A binder for this site has to cover aliphatic and aromatic side chains spread over strands, loops and a helical segment, while also accommodating the glutamates and backbone polar groups among them. The target is a ubiquitin-like domain-containing protein from Rhizophagus. Nothing here is measured: all structures and binding effects are computational predictions.

Target sequence: MDDNNITINCLIIPIGKLMNIPCIKVMQSITIGRSRGYSELKTAIQSRLGVPFNQIPLKICIIQVGSTIEREMDMHEDFIDIFDEEPKAEHFHFTVYPK

Starting minibinder, 82 residues: MKYKKVETEITEVGDRAEVTVRLYLDVKDPKKLEEVEGLVKKDGDGYYLEMEAEVPKEAAEKKAKSLAELIISLFERYVLNQ

Predicted complex (target, then binder):
């Protein structure tokens, strides 16, 4: 594989402090280096949310492929550790909650 | 308790679609819904959870199915498993 990037679909759950995000921001498709991980994803999501939502503490969960089962993303994981194969564009890959 | 039903609605606008998912609840005590307050809507004497997302229209059917499965999971985790 020659592609250093992956494209992941993150679903921002509009509960709690995130309850007022516009619906256009709920689904965030992010293209990011596959050797990146938690810190870079959090920063990208905060940037996409923008003011005033970008200061809200976030919890990022991984959606297991082909299911609705979630687990909290470890701050030491990178996308190589998470994805055995190219993430499919039709799936949601992460959920994002206010912490 | 359980949920009563799930509904999905897809509204196309140009090359995009707004996908709306509604989970109708059999919940009498609104305090059980505090963790998901941003999703809660009232329909007469009942409640439903609603999520809306804008997606490319060619993905709308699959995203609607995925969103419906997710909203059920959120209800189970944040409402039932409190």

The binder faces the target with its fourth strand, its second helix and a loop. Each trial makes one mutation in the reference, meaning the best design so far, and is compared with it.

## Trial 1: Lys63Glu

Binder Lys63, in the second helix, hydrogen-bonds to the backbone of target Ala89 and His91 and rests against Glu90 and Phe92. Lys63Glu is predicted to weaken binding severely and is dropped. The variant has no reliable bound arrangement, so its contacts are unknown. A carboxylate here would probably be repelled by target Glu90 and be costly to desolvate beside Phe92.

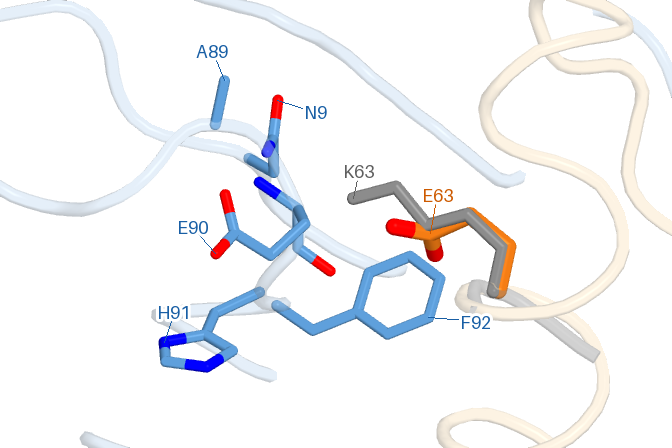
Lys63Glu overlaid on the reference pose near target Ala89 through Phe92, with the old side chain gray, the new one orange and target residues blue. In every panel, a dashed line is a polar contact in that particular model; some don't hold up in repeat predictions, and the text doesn't count them.

## Trial 2: Glu54Ile

Binder Glu54, on the fourth strand, lies against target Ile24. In the Glu54Ile variant, the modelled interaction is strengthened, and this becomes the reference. Ile54 still meets Ile24, plausibly as a better hydrophobic partner, and its branched side chain suits a strand. Elsewhere, binder Lys63 gains a hydrogen bond to the target's Glu90 backbone, while binder Ala53 loosens from target Val26.

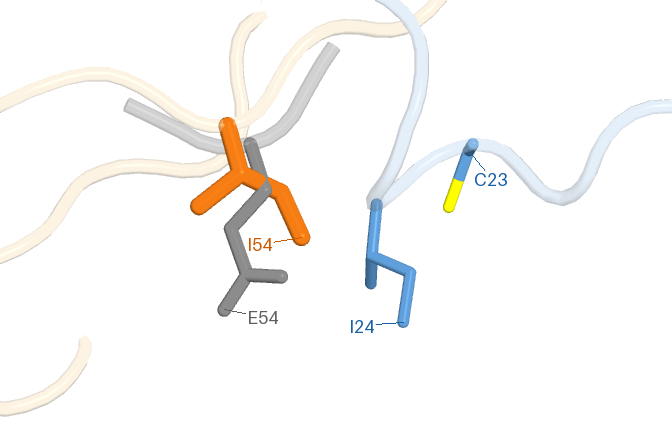
Glu54Ile with target Cys23 and Ile24.

## Trial 3: Leu49Phe

Binder Leu49, also on the fourth strand, has no persistent contact with the target. The Leu49Phe variant is predicted to engage the target far less strongly than the reference does, and is discarded. No dependable pose emerges, so contacts cannot explain the result. The larger ring may disturb the binder's own packing.

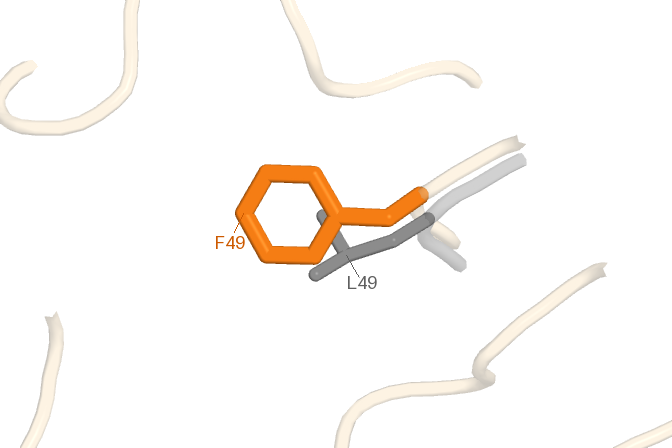
Leu49Phe overlaid on the reference pose, with no target residue near enough to draw.

## Trial 4: Val13Ile

Binder Val13 sits on the first strand, away from the target. The Val13Ile variant's computed binding roughly parallels that of the reference, which stays. Ile13 finds no target partner either. Binder Glu52 loses contact with target Cys23, and binder Lys62 its salt bridge to target Glu90, at no evident cost.

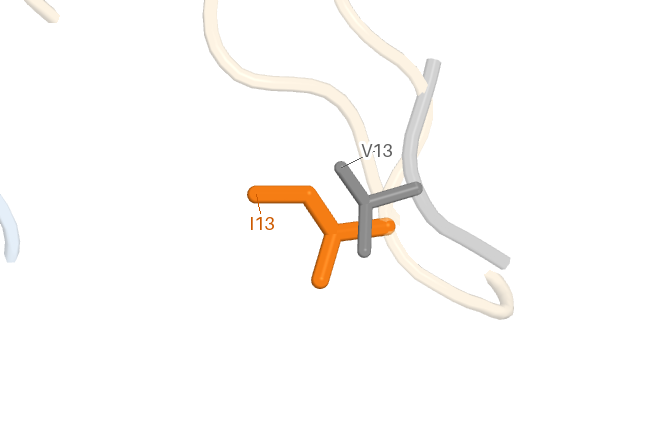
Val13Ile, with no target residue in drawing range.

## Trial 5: Ala53Ile

Binder Ala53, on the fourth strand, only grazes target Cys23, Val26 and Met27. Note: Ala53Ile is expected to strengthen the complex, and it is carried forward. Ile53 settles against target Val26, Met27 and Phe92, apparently filling a hydrophobic space that a methyl group leaves open. The gain comes although binder Lys62 loses its salt bridge to target Glu90, and binder Lys63 gives up both its packing against Glu90 and its hydrogen bond to the His91 backbone.

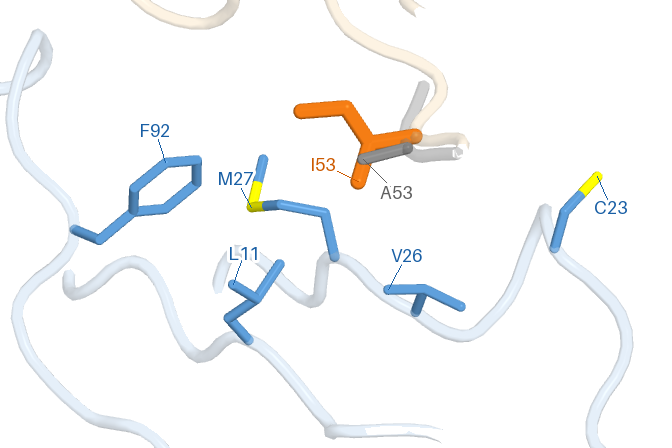
Ala53Ile with target Leu11, Cys23, Val26, Met27 and Phe92.

## Trial 6: Leu39Ile

Binder Leu39, in the loop, covers target Pro14 and Ile15. The Leu39Ile variant is assessed here, and its predicted binding is on par with that of the reference, so leucine stays. Ile39 covers the same residues, suggesting that this patch accepts either aliphatic shape.

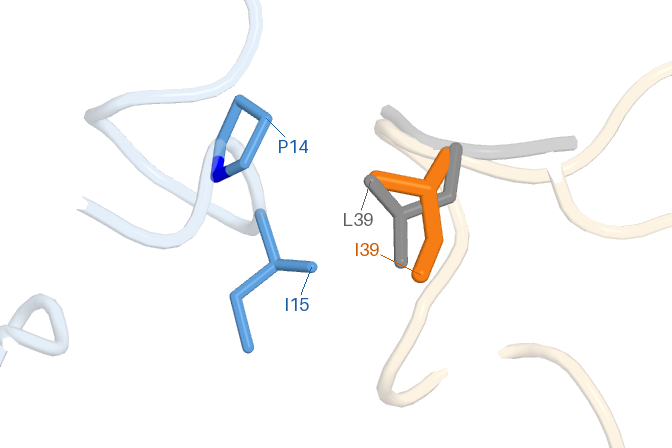
Leu39Ile with target Pro14 and Ile15.

## Trial 7: Glu52Met

Binder Glu52, on the fourth strand, touches target Cys23. Glu52Met leaves predicted binding essentially unchanged and is not kept. Met52 reaches only the same cysteine, so its added hydrophobicity seems to find nothing more to cover.

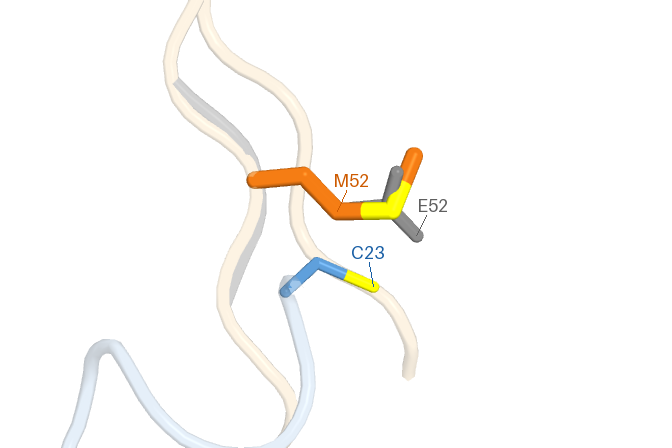
Glu52Met with target Cys23.

## Trial 8: Lys63Leu

Binder Lys63 now hydrogen-bonds to the backbone of target Ala89 and Glu90 and leans on Phe92. In the Lys63Leu variant, the computed interaction is strengthened, making it the reference. Leu63 fits against target Glu90, His91 and Phe92. Binder Val55 gains contact with target Met27, binder Ala59 meets target Glu90, and binder Lys62 recovers its salt bridge, though binder Leu70 leaves target Thr95. A likely reading is that lysine's hydrogen bonds do not repay the cost of partly burying its charge, while leucine lets neighboring residues close in.

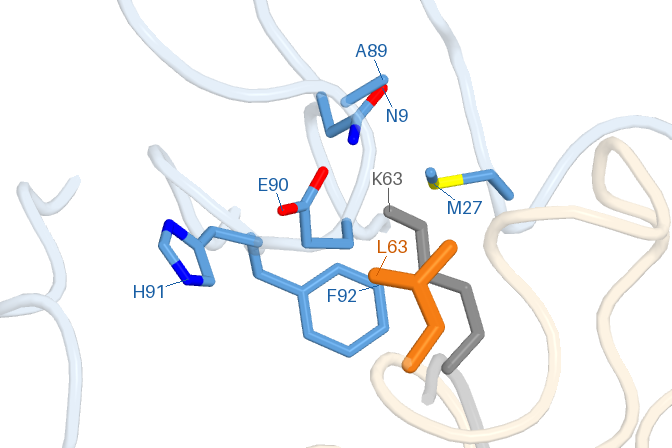
Lys63Leu with target Asn9, Met27 and Ala89 through Phe92.

## Trial 9: Glu52Thr

Binder Glu52 still rests on target Cys23. The Glu52Thr variant is predicted to engage the target about as strongly as the reference does, and is set aside. Thr52 keeps the cysteine contact, and binder Leu63 adds one with target Met27. Neither that addition nor threonine's preference for strands appears to matter much.

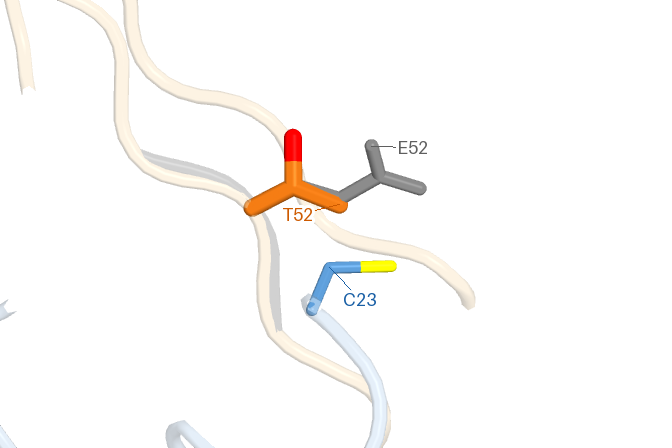
Glu52Thr with target Cys23.

## Trial 10: Leu63Arg

Binder Leu63 nestles against target Glu90, His91 and Phe92. In predicted binding, the Leu63Arg variant underperforms the reference by a wide margin, so leucine stays. Arg63 hydrogen-bonds to the target's Ala89 backbone and still touches Phe92, and binder Leu70 returns to target Thr95. However, the contacts that binder Val55, Ala59 and Lys62 gained with leucine disappear. The pattern resembles that of lysine, suggesting that a long, charged side chain obstructs close packing even when it finds a hydrogen bond.

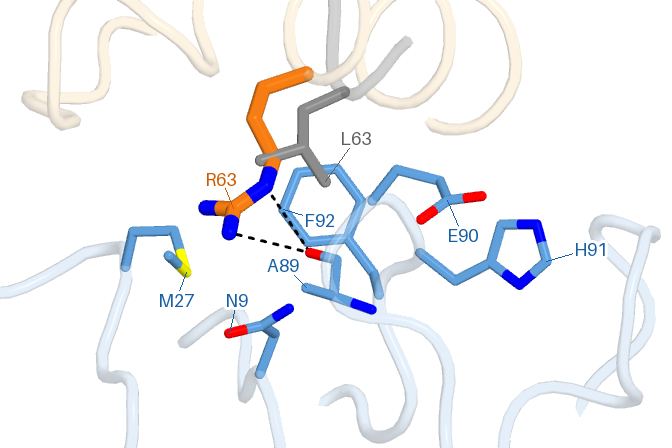
Leu63Arg with target Asn9, Met27 and Ala89 through Phe92.

## Trial 11: Ser66Phe

Binder Ser66, in the second helix, sits against target Phe92. Note: Ser66Phe is expected to weaken the complex, and it is rejected. Phe66 touches both target His91 and Phe92, but binder Leu67 loses Phe92 and binder Ser73 loses target Thr68. The bulky ring may prop the helix away from the target.

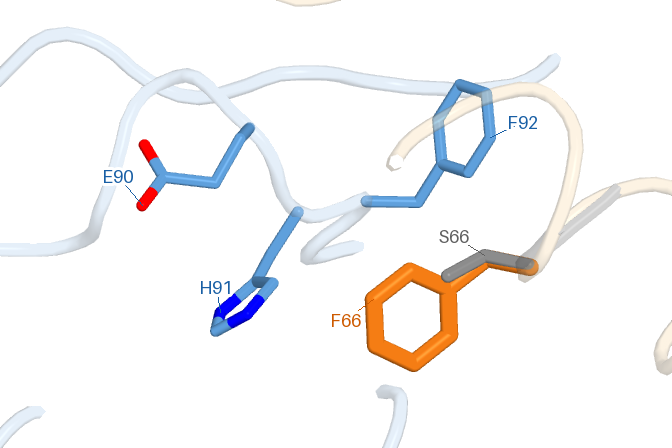
Ser66Phe with target Glu90, His91 and Phe92.

## Trial 12: Val36Leu

Binder Val36, in the loop, contacts target Ile15. For the Val36Leu variant, modelled binding is on par with that of the reference, which is retained. Leu36 only brushes Ile15, and binder Tyr78 loses contact with target Tyr97. These contacts seem able to loosen with little penalty.

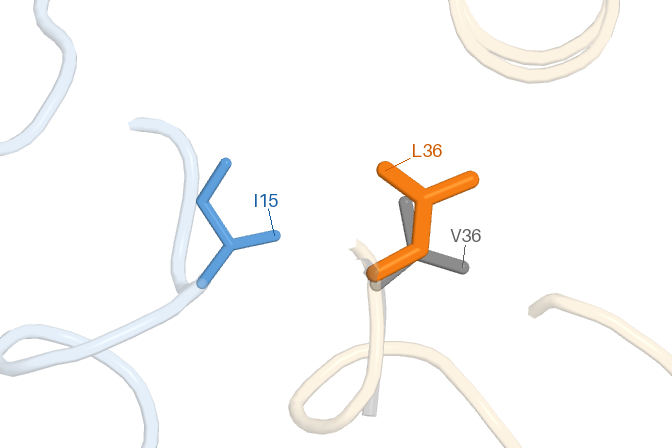
Val36Leu with target Ile15.

## Trial 13: Glu35Asp

Binder Glu35, in the same loop, scarcely reaches target Ile15. Glu35Asp leaves computed binding about the same and is not adopted. Asp35 is equally marginal, so side-chain length probably counts for little here.

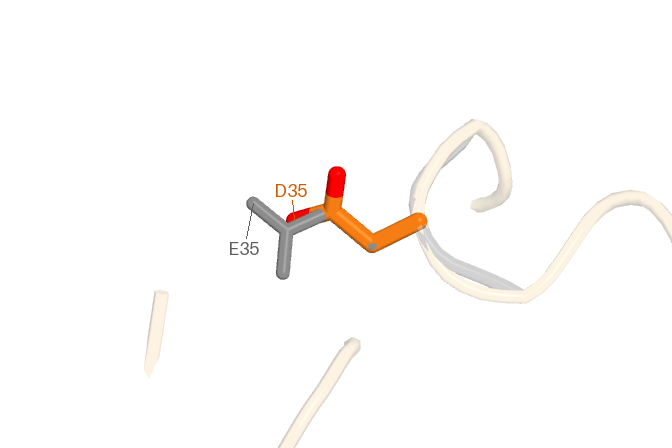
Glu35Asp, with no target residue close enough to show.

## Trial 14: Ala59Asn

Binder Ala59, in the second helix, abuts target Glu90. In the Ala59Asn variant, the predicted interaction is preserved, and the reference stands. Asn59 touches target Ala89 as well as Glu90, but the cost of desolvating an amide may offset the added contact.

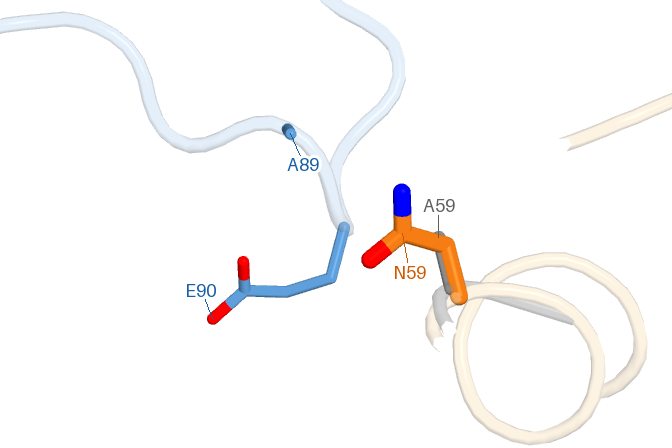
Ala59Asn with target Ala89 and Glu90.

## Trial 15: Glu69Asp

Binder Glu69, in the second helix, skims target Thr68. The Glu69Asp variant is expected to engage the target about as strongly as the reference does, and is not kept. Asp69 has the same charge and the same glancing contact, consistent with a peripheral position.

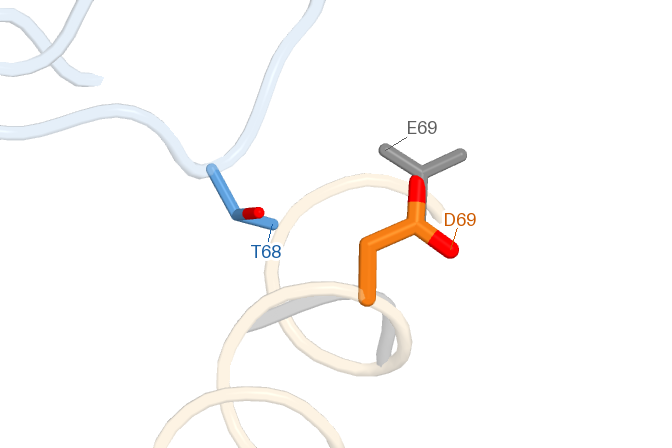
Glu69Asp with target Thr68.

## Trial 16: Glu52Asp

Binder Glu52 lies against target Cys23. The Glu52Asp variant's predicted binding parallels that of the reference, so glutamate stays. The shorter Asp52 only grazes target Cys23 and Val26. Together with the methionine and threonine results, this suggests that the side chain here contributes little.

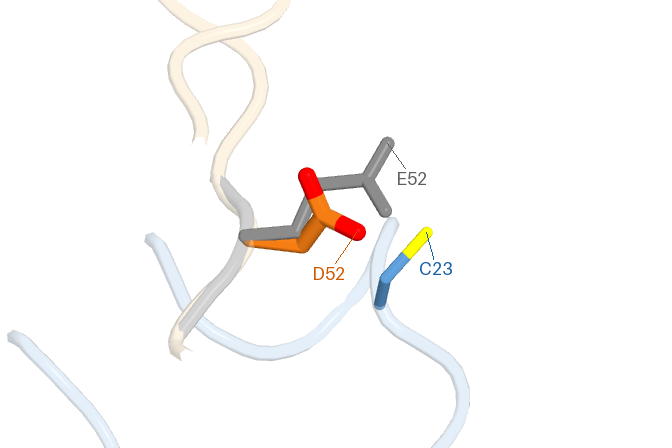
Glu52Asp with target Cys23.

## Trial 17: Glu35Lys

Binder Glu35 has only a faint contact with target Ile15, and this mutation reverses its charge. Note: Glu35Lys is expected to leave the complex essentially unchanged, and the reference holds. Lys35 is just as loosely engaged, implying no important electrostatic role for this loop position.

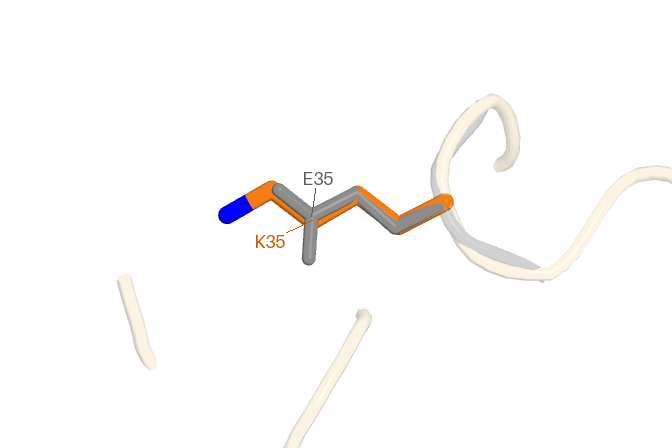
Glu35Lys, with no target residue near enough to appear.

## Trial 18: Tyr78Phe

Binder Tyr78, late in the second helix, rests on target Ile15 and Tyr97. The variant assessed is Tyr78Phe, and its computed binding is on par with that of the reference, so tyrosine stays. Phe78 keeps both partners, suggesting that the ring supplies the contact and the hydroxyl is dispensable.

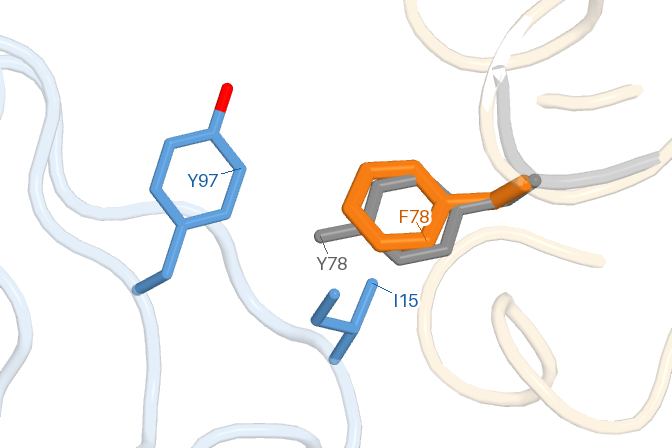
Tyr78Phe with target Ile15 and Tyr97.

## Trial 19: Ala59Thr

Binder Ala59 lies beside target Glu90. Ala59Thr leaves predicted binding about where it is and is not carried forward. Thr59 meets target Ala89 and Glu90, while binder Lys62 loses its salt bridge to Glu90. As with asparagine, reaching Ala89 seems to bring no net benefit.

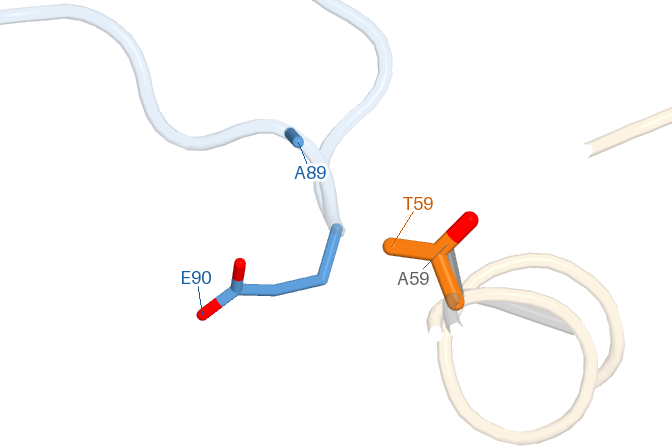
Ala59Thr with target Ala89 and Glu90.

## The design and the target's preferences

The best design overall is Ala53Ile/Glu54Ile/Lys63Leu, predicted to bind far better than the start, with a confidently modelled interface.

Final sequence: MKYKKVETEITEVGDRAEVTVRLYLDVKDPKKLEEVEGLVKKDGDGYYLEMEIIVPKEAAEKLAKSLAELIISLFERYVLNQ

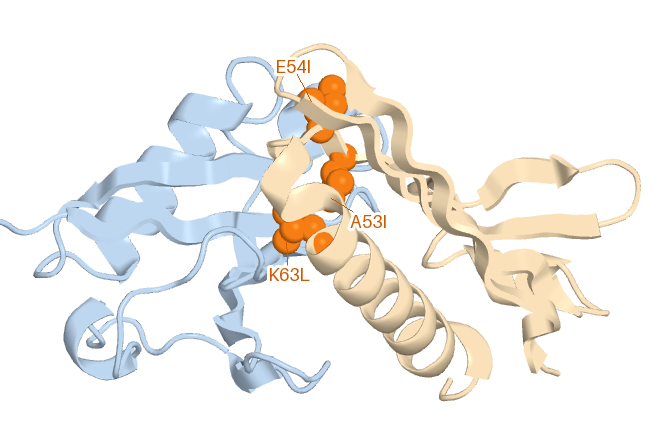
The whole final complex, with the target pale blue, the binder pale orange and the Ala53Ile/Glu54Ile/Lys63Leu side chains as orange spheres.

The predictions favor branched aliphatic side chains at binder positions 53, 54 and 63: isoleucine against target Val26, Met27 and Phe92, isoleucine against target Ile24, and leucine against the target loop from Glu90 to Phe92.

Around these, binder Met51, Leu67 and Leu70 cover target Leu11, and binder Leu74 covers target Ile13 and Tyr97. Binder Arg77 forms a salt bridge with target Glu70 and a hydrogen bond to Tyr97. These positions are not varied, so their importance is inferred from the model alone. Near target Ile15, the predictions accept leucine or isoleucine at binder position 39 and tyrosine or phenylalanine at 78. Binder positions 13, 35, 36, 52, 59 and 69 tolerate the substitutions tried without benefiting.

The predictions disfavor charge at binder position 63, even a positive charge beside target Glu90, and they disfavor phenylalanine in place of the binder's small Ser66 or its Leu49. They reward added hydrophobic bulk where it fits the target's surface and lets the neighboring side chains stay close.